# Minibinder variants against bacterial 6,7-dimethyl-8-ribityllumazine synthase

The binder covered a surface of 6,7-dimethyl-8-ribityllumazine synthase formed by an N-terminal loop, a second loop and neighbouring helices, where nonpolar side chains lay among charged ones. All structures and binding effects described here were computed, not measured in a laboratory.

Target sequence: MQPVIHQGRLNAEGFRFAIVASRWNDFLTARLLEGALDALERLGADEKAVEIFKVPGSFEIPLMARRCAQTSKWDAVICLGTIIRGQTPHFDYIAGEVTKGIAQAGMETGVPVVYGIITADTLEQAIDRAGVKLGNKGFEAAMSAVELVNLYKVMSDK

Starting 82-residue binder: SKEEEQAKRFEELSDEFEELVDEFLRVQKEGGDKEKMKEIVKDMEEVLEDVEELNEESGGYYEDAVSMAERFVRLFRYELGL

This is the structural model for those sequences.
Amino acid sequence: MQPVIHQGRLNAEGFRFAIVASRWNDFLTARLLEGALDALERLGADEKAVEIFKVPGSFEIPLMARRCAQTSKWDAVICLGTIIRGQTPHFDYIAGEVTKGIAQAGMETGVPVVYGIITADTLEQAIDRAGVKLGNKGFEAAMSAVELVNLYKVMSDK
Amino acid sequence: SKEEEQAKRFEELSDEFEELVDEFLRVQKEGGDKEKMKEIVKDMEEVLEDVEELNEESGGYYEDAVSMAERFVRLFRYELGL
């Protein structure tokens, strides 16, 4: 049996992206942002088609992501932030609420809202996941956004 | 140290892989010479094998990088009908 398989291409040309990034732990989130922008550039995104929305902390990411998705101005929303146990009061509540809110924003709007949040038990773990090149979670999130917008386009062109 | 050597090796492999990704995308944009693109994917697979070996030597430290490289190879193979 050979069913039809649809997968998104890795081509960001002609698509618009919103990045919602927290200012909390700005060092690590800046590394994630660098990775996301690097991925978008490599995959062909126009600099003018990418806009960044800085929010105070990770808790504020889902609401801003939902607002971006609701405007229909962007083909995908990329959420970047860092939540570290021991440095984030109420870690379990914040991590859970952020994850749920990001998923809900995508489900409610039909726009890809991509999770690029580092949740880690220690600062050392978080640093590793904001690593160089292929090891960067921001890069991964942007790649996922590009794949999803292309997959959605396949559905829309039918 | 061993960890420093592994990190340097990883950066070299990452650079090689990223150059191959850039080359694949460029060839695709310039007319999509499928035989050239297949050669590039083969080279990506060789680099992926080296990243997998480095990951194993490090006890899994580079597992995210292996996963990402595998994703590129899989999607580019899909674009080529492989």

Binder helices 1 and 3 faced the target. Each variant was compared with its parent, the best design up to that point.

## 1. F to H at position 10

With F to H at binder position 10, predicted affinity roughly matched the parent's. In helix 1, F10 had rested against target L134, whereas H10 hydrogen-bonded to that residue's backbone. The polar bond may have offset the lost nonpolar contact. The mutation was not kept.

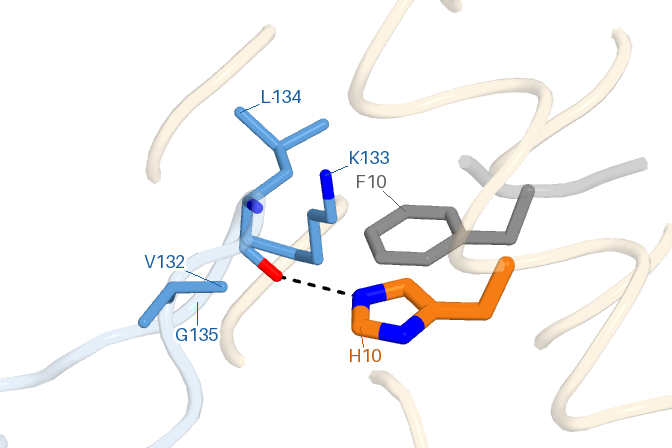
F to H at position 10, with the old side chain gray, the new one orange and target V132, K133, L134 and G135 blue. Throughout, dashed lines are the polar contacts of just the one model drawn; a bond that most other predictions lack is treated as absent in the text.

## 2. M to S at position 68

In the calculations, M to S at position 68 appeared to compromise binding. M68 had reached from helix 3 to target L134, E140 and M143, but the variant could not be placed reliably. Serine was probably too small and polar to fill this space, and M68 was retained.

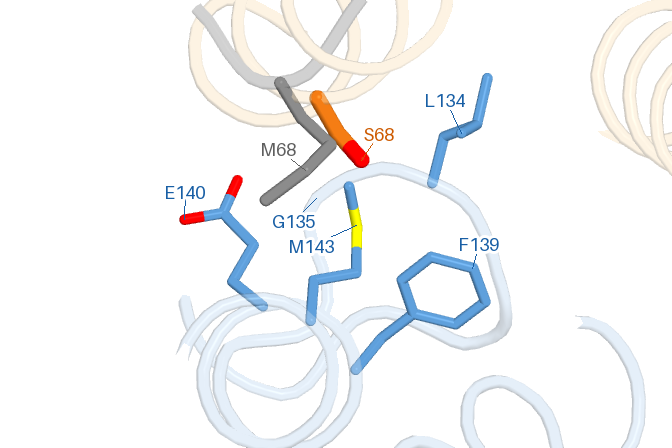
M to S at position 68, with target L134, G135, F139, E140 and M143.

## 3. R to W at position 74

A binder carrying R to W at position 74 was expected to match the parent. R74 in helix 3 had only grazed target Q7. Tryptophan made fuller contact, apparently to little effect, and was not adopted.

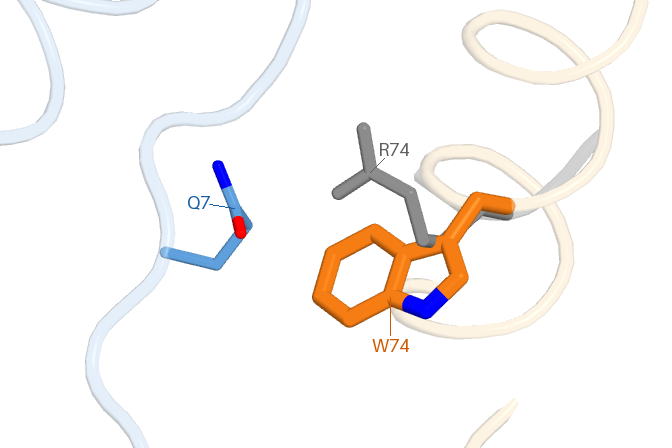
R to W at position 74, beside target Q7.

## 4. Y to K at position 61

With Y to K at position 61, predicted affinity increased relative to the parent. Y61, in a binder loop, had touched and hydrogen-bonded to target D128. Lysine formed a salt bridge instead, and binder D64 gained one to target R129. Because the D64 bridge had also appeared in neutral variants, pairing a positive charge with D128 was the likelier cause. K61 was carried forward.

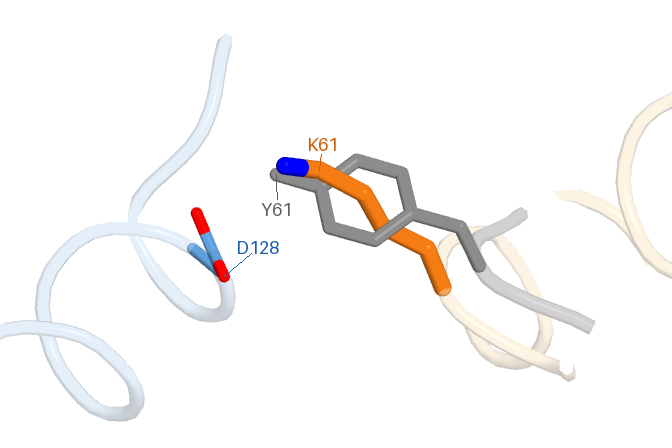
Y to K at position 61, beside target D128.

## 5. R to F at position 71

As modelled, R to F at position 71 appeared to compromise binding severely. R71 in helix 3 had lain along target M143 and S144, with a hydrogen bond to S144 and a salt bridge to E147. The variant gave no dependable bound structure, plausibly because phenylalanine could supply neither polar interaction. R71 stayed.

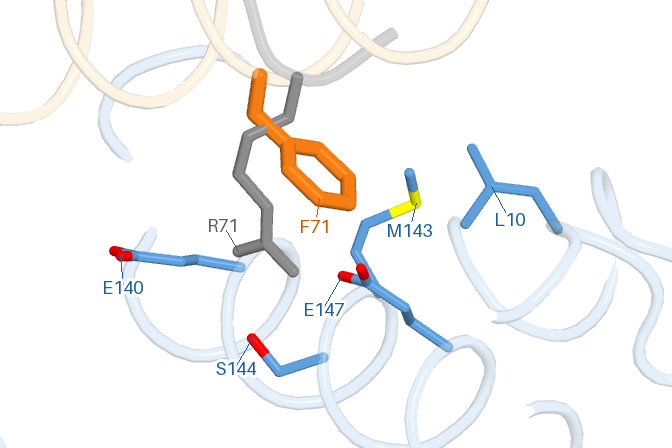
R to F at position 71, with target L10, E140, M143, S144 and E147.

## 6. D to E at position 64

Given D to E at position 64, the parent was predicted to be the better binder. Both side chains bridged from helix 3 to target R129, and glutamate even avoided aspartate's close approach to the like-charged target E140. These contacts did not explain the loss. D64 was retained.

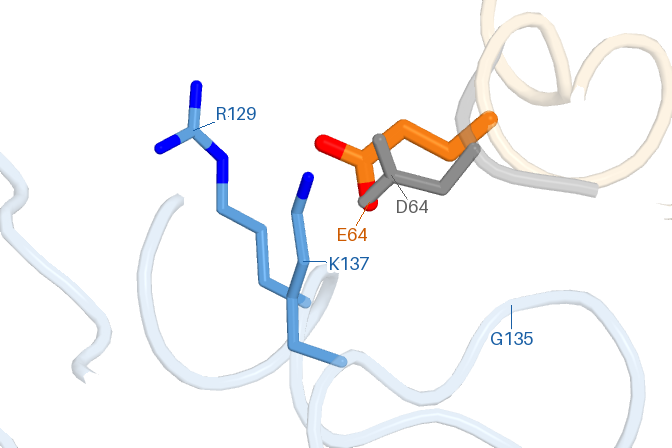
D to E at position 64, with target R129, G135 and K137.

## 7. Q to Y at position 28

With Q to Y at position 28, computed affinity fell far below the parent's. Q28 in helix 1 had merely brushed target R9, and the variant had no reliable placement. The bulky ring may have been hard to accommodate, but so slight a contact left the cause unclear. The mutation was dropped.

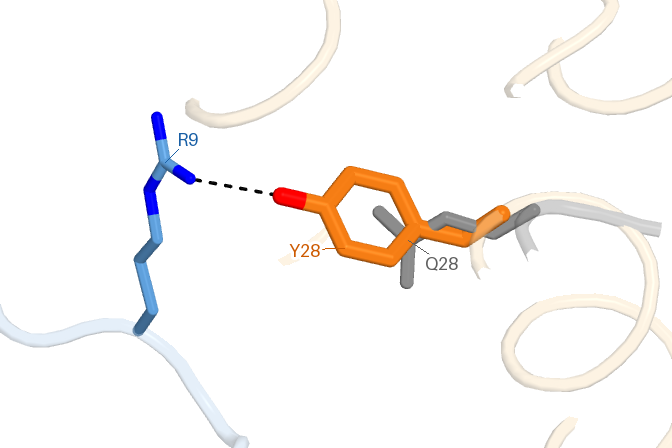
Q to Y at position 28, beside target R9.

## 8. E to L at position 18

In the predictions, E to L at position 18 appeared to boost binding greatly. E18 in helix 1 had formed salt bridges with target R42 and K133, but sat near the negative target D38. Leucine gave up the bridges, still touched R42 and K133, and reached target L134 and F139. Relief of repulsion and added nonpolar contact probably outweighed the lost charge pairs. This variant became the parent.

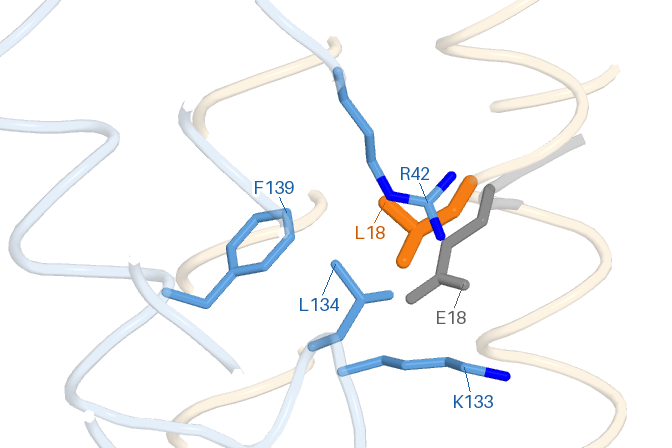
E to L at position 18, with target R42, K133, L134 and F139.

## 9. D to H at position 15

A design with D to H at position 15 was expected to bind about as well as the parent. D15 in helix 1 had made a salt bridge with target K133, whereas histidine held no lasting target contact. The bridge therefore seemed dispensable, although D15 was kept.

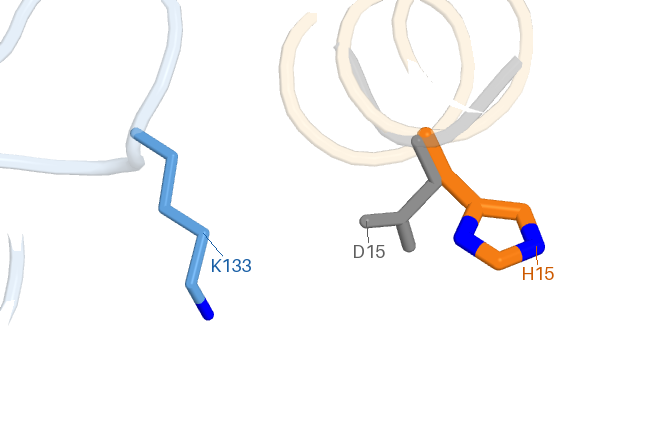
D to H at position 15, beside target K133.

## 10. F to Y at position 72

With F to Y at position 72, predicted affinity decreased sharply relative to the parent. F72 in helix 3 had nestled among target L10, L134, F139 and M143, and tyrosine kept all of these except L134. Placing a hydroxyl in such nonpolar surroundings was probably costly. F72 was retained.

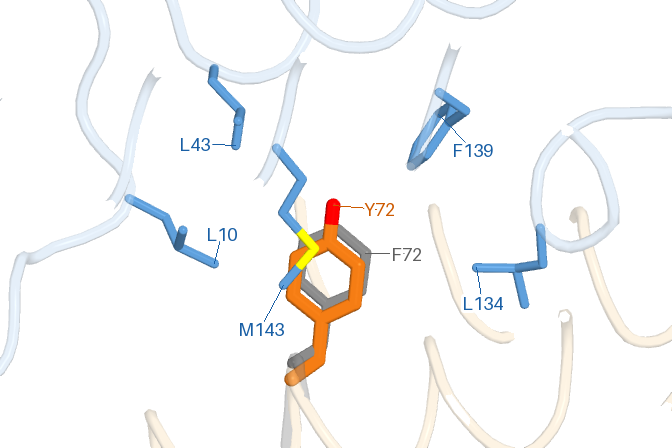
F to Y at position 72, with target L10, L43, L134, F139 and M143.

## 11. Y to A at position 78

By computation, Y to A at position 78 appeared to be neutral. Y78, near the end of helix 3, had hydrogen-bonded to the backbone of target I5 and leaned on target Q7. Alanine lost the bond and scarcely reached Q7, suggesting that neither contact contributed much. The parent was unchanged.

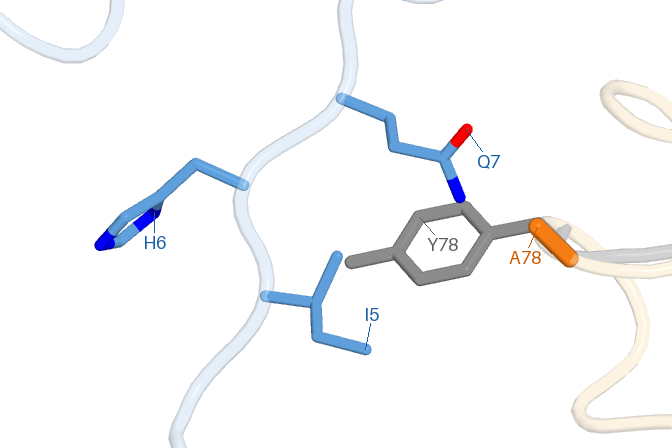
Y to A at position 78, with target I5, H6 and Q7.

## 12. Y to M at position 78

Introducing Y to M at position 78 was predicted to give a binder comparable to the parent. Methionine preserved the contact with target Q7 but not the hydrogen bond to target I5. As with alanine, the result pointed to a tolerant position. Y78 remained.

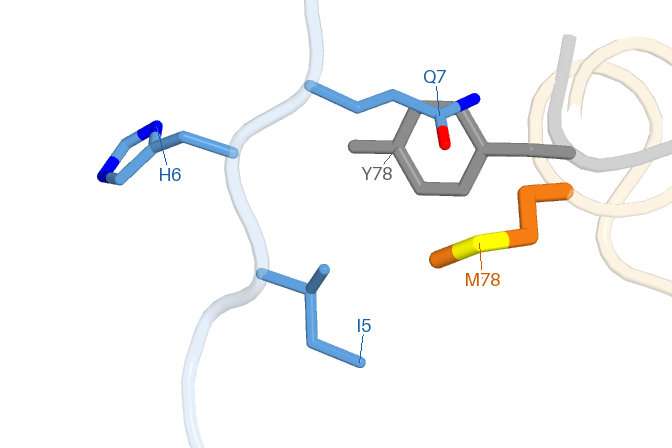
Y to M at position 78, with target I5, H6 and Q7.

## 13. M to F at position 68

With M to F at position 68, modelled affinity dropped below the parent's. The ring met target L134, F139, E140 and M143, as methionine had. However, binder S14 lost its hydrogen bond to the target L134 backbone, and binder L18 lost contact with the same residue. The rigid ring may have disturbed the fit around that loop, and it was not kept.

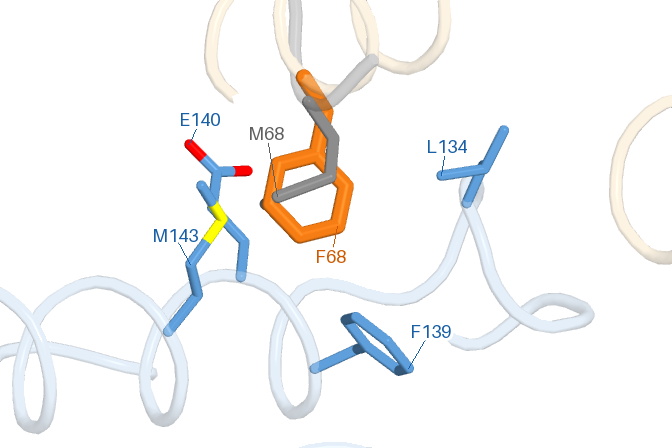
M to F at position 68, with target L134, F139, E140 and M143.

## 14. F to H at position 10

Modelled in a parent now carrying L18 and K61, F to H at position 10 appeared to boost binding. F10 had touched target V132, L134 and G135, whereas H10 stayed against V132 and hydrogen-bonded to the L134 backbone. Binder E11 gained contact with target V132, and binder D64 and M68 with target G135. Binder D15 lost its bridge to target K133, and binder L18 its contact with target L134.

The same hydrogen bond had brought no predicted gain in variant 1, so the benefit seemed to depend on the intervening mutations. H10 was carried forward.

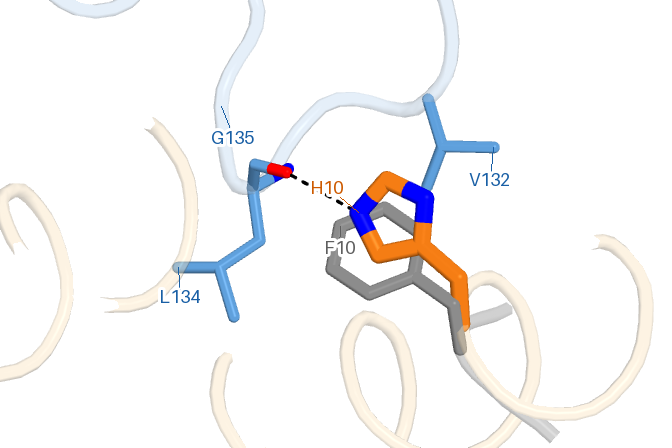
F to H at position 10, with target V132, L134 and G135.

## 15. F to W at position 72

Given F to W at position 72, the parent was expected to be by far the better binder. Tryptophan retained the contacts with target L10, F139 and M143 and added L43, but binder F76 lost touch with target L10. The larger ring probably crowded the site, and F72 stayed.

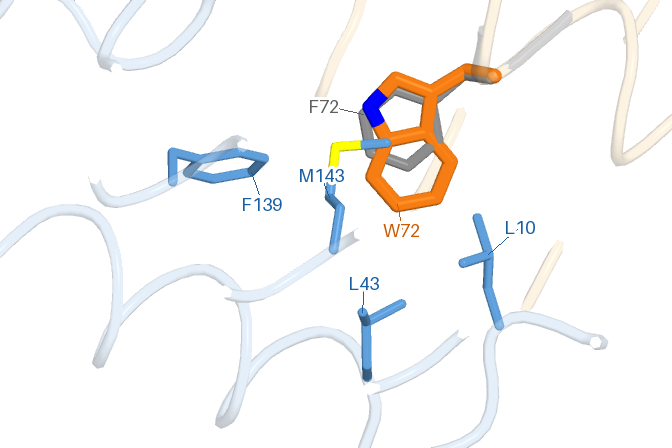
F to W at position 72, with target L10, L43, F139 and M143.

## 16. M to I at position 68

With M to I at position 68, predicted affinity was about level with the parent's. Isoleucine kept methionine's contacts with target L134, F139, E140 and M143, but not G135. Binder H10 and S14 lost their hydrogen bonds to target L134, while binder L18 regained contact with it and binder D15 again bridged to target K133. These shifts may have cancelled out. M68 was retained.

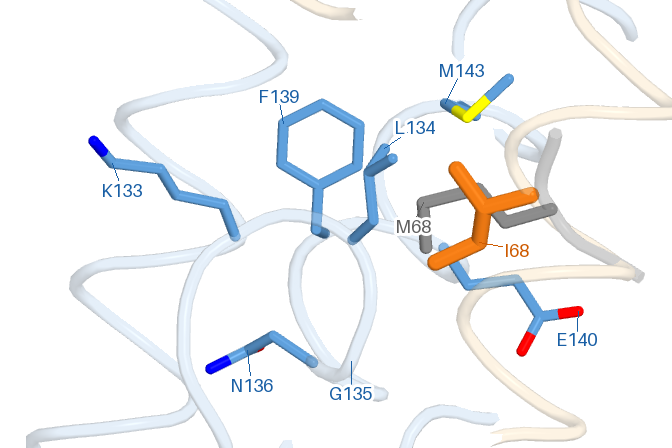
M to I at position 68, with nearby target residues including L134, G135, F139, E140 and M143.

## Final design and target preferences

The best design was variant 14, which combined F to H at position 10, E to L at position 18 and Y to K at position 61. It was predicted to bind far better than the start, and its interface was modelled with confidence.

Final sequence: SKEEEQAKRHEELSDEFLELVDEFLRVQKEGGDKEKMKEIVKDMEEVLEDVEELNEESGGKYEDAVSMAERFVRLFRYELGL

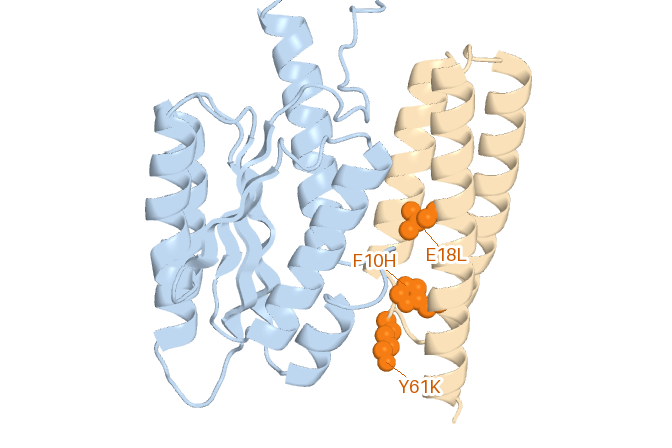
The final complex, with the target pale blue, the binder pale orange and side chains differing from the start as orange spheres.

The predictions favored a closely fitted nonpolar centre over target L10, L134, F139 and M143. This called for phenylalanine at binder position 72, a medium-sized nonpolar residue such as methionine or isoleucine at 68, and leucine rather than glutamate at 18.

Around that centre they favored arginine at 71 for target S144 and E147, aspartate at 64 for target R129 and K137, and, with L18 and K61 in the binder, histidine at 10 for the target L134 backbone. Lysine was preferred at 61, although its bridge to target D128 was absent from the final model. Positions 15, 74 and 78 tolerated the substitutions tried.

The predictions argued against a hydroxyl or a larger ring at 72, serine or phenylalanine at 68, phenylalanine at 71, glutamate at 64 and tyrosine at 28.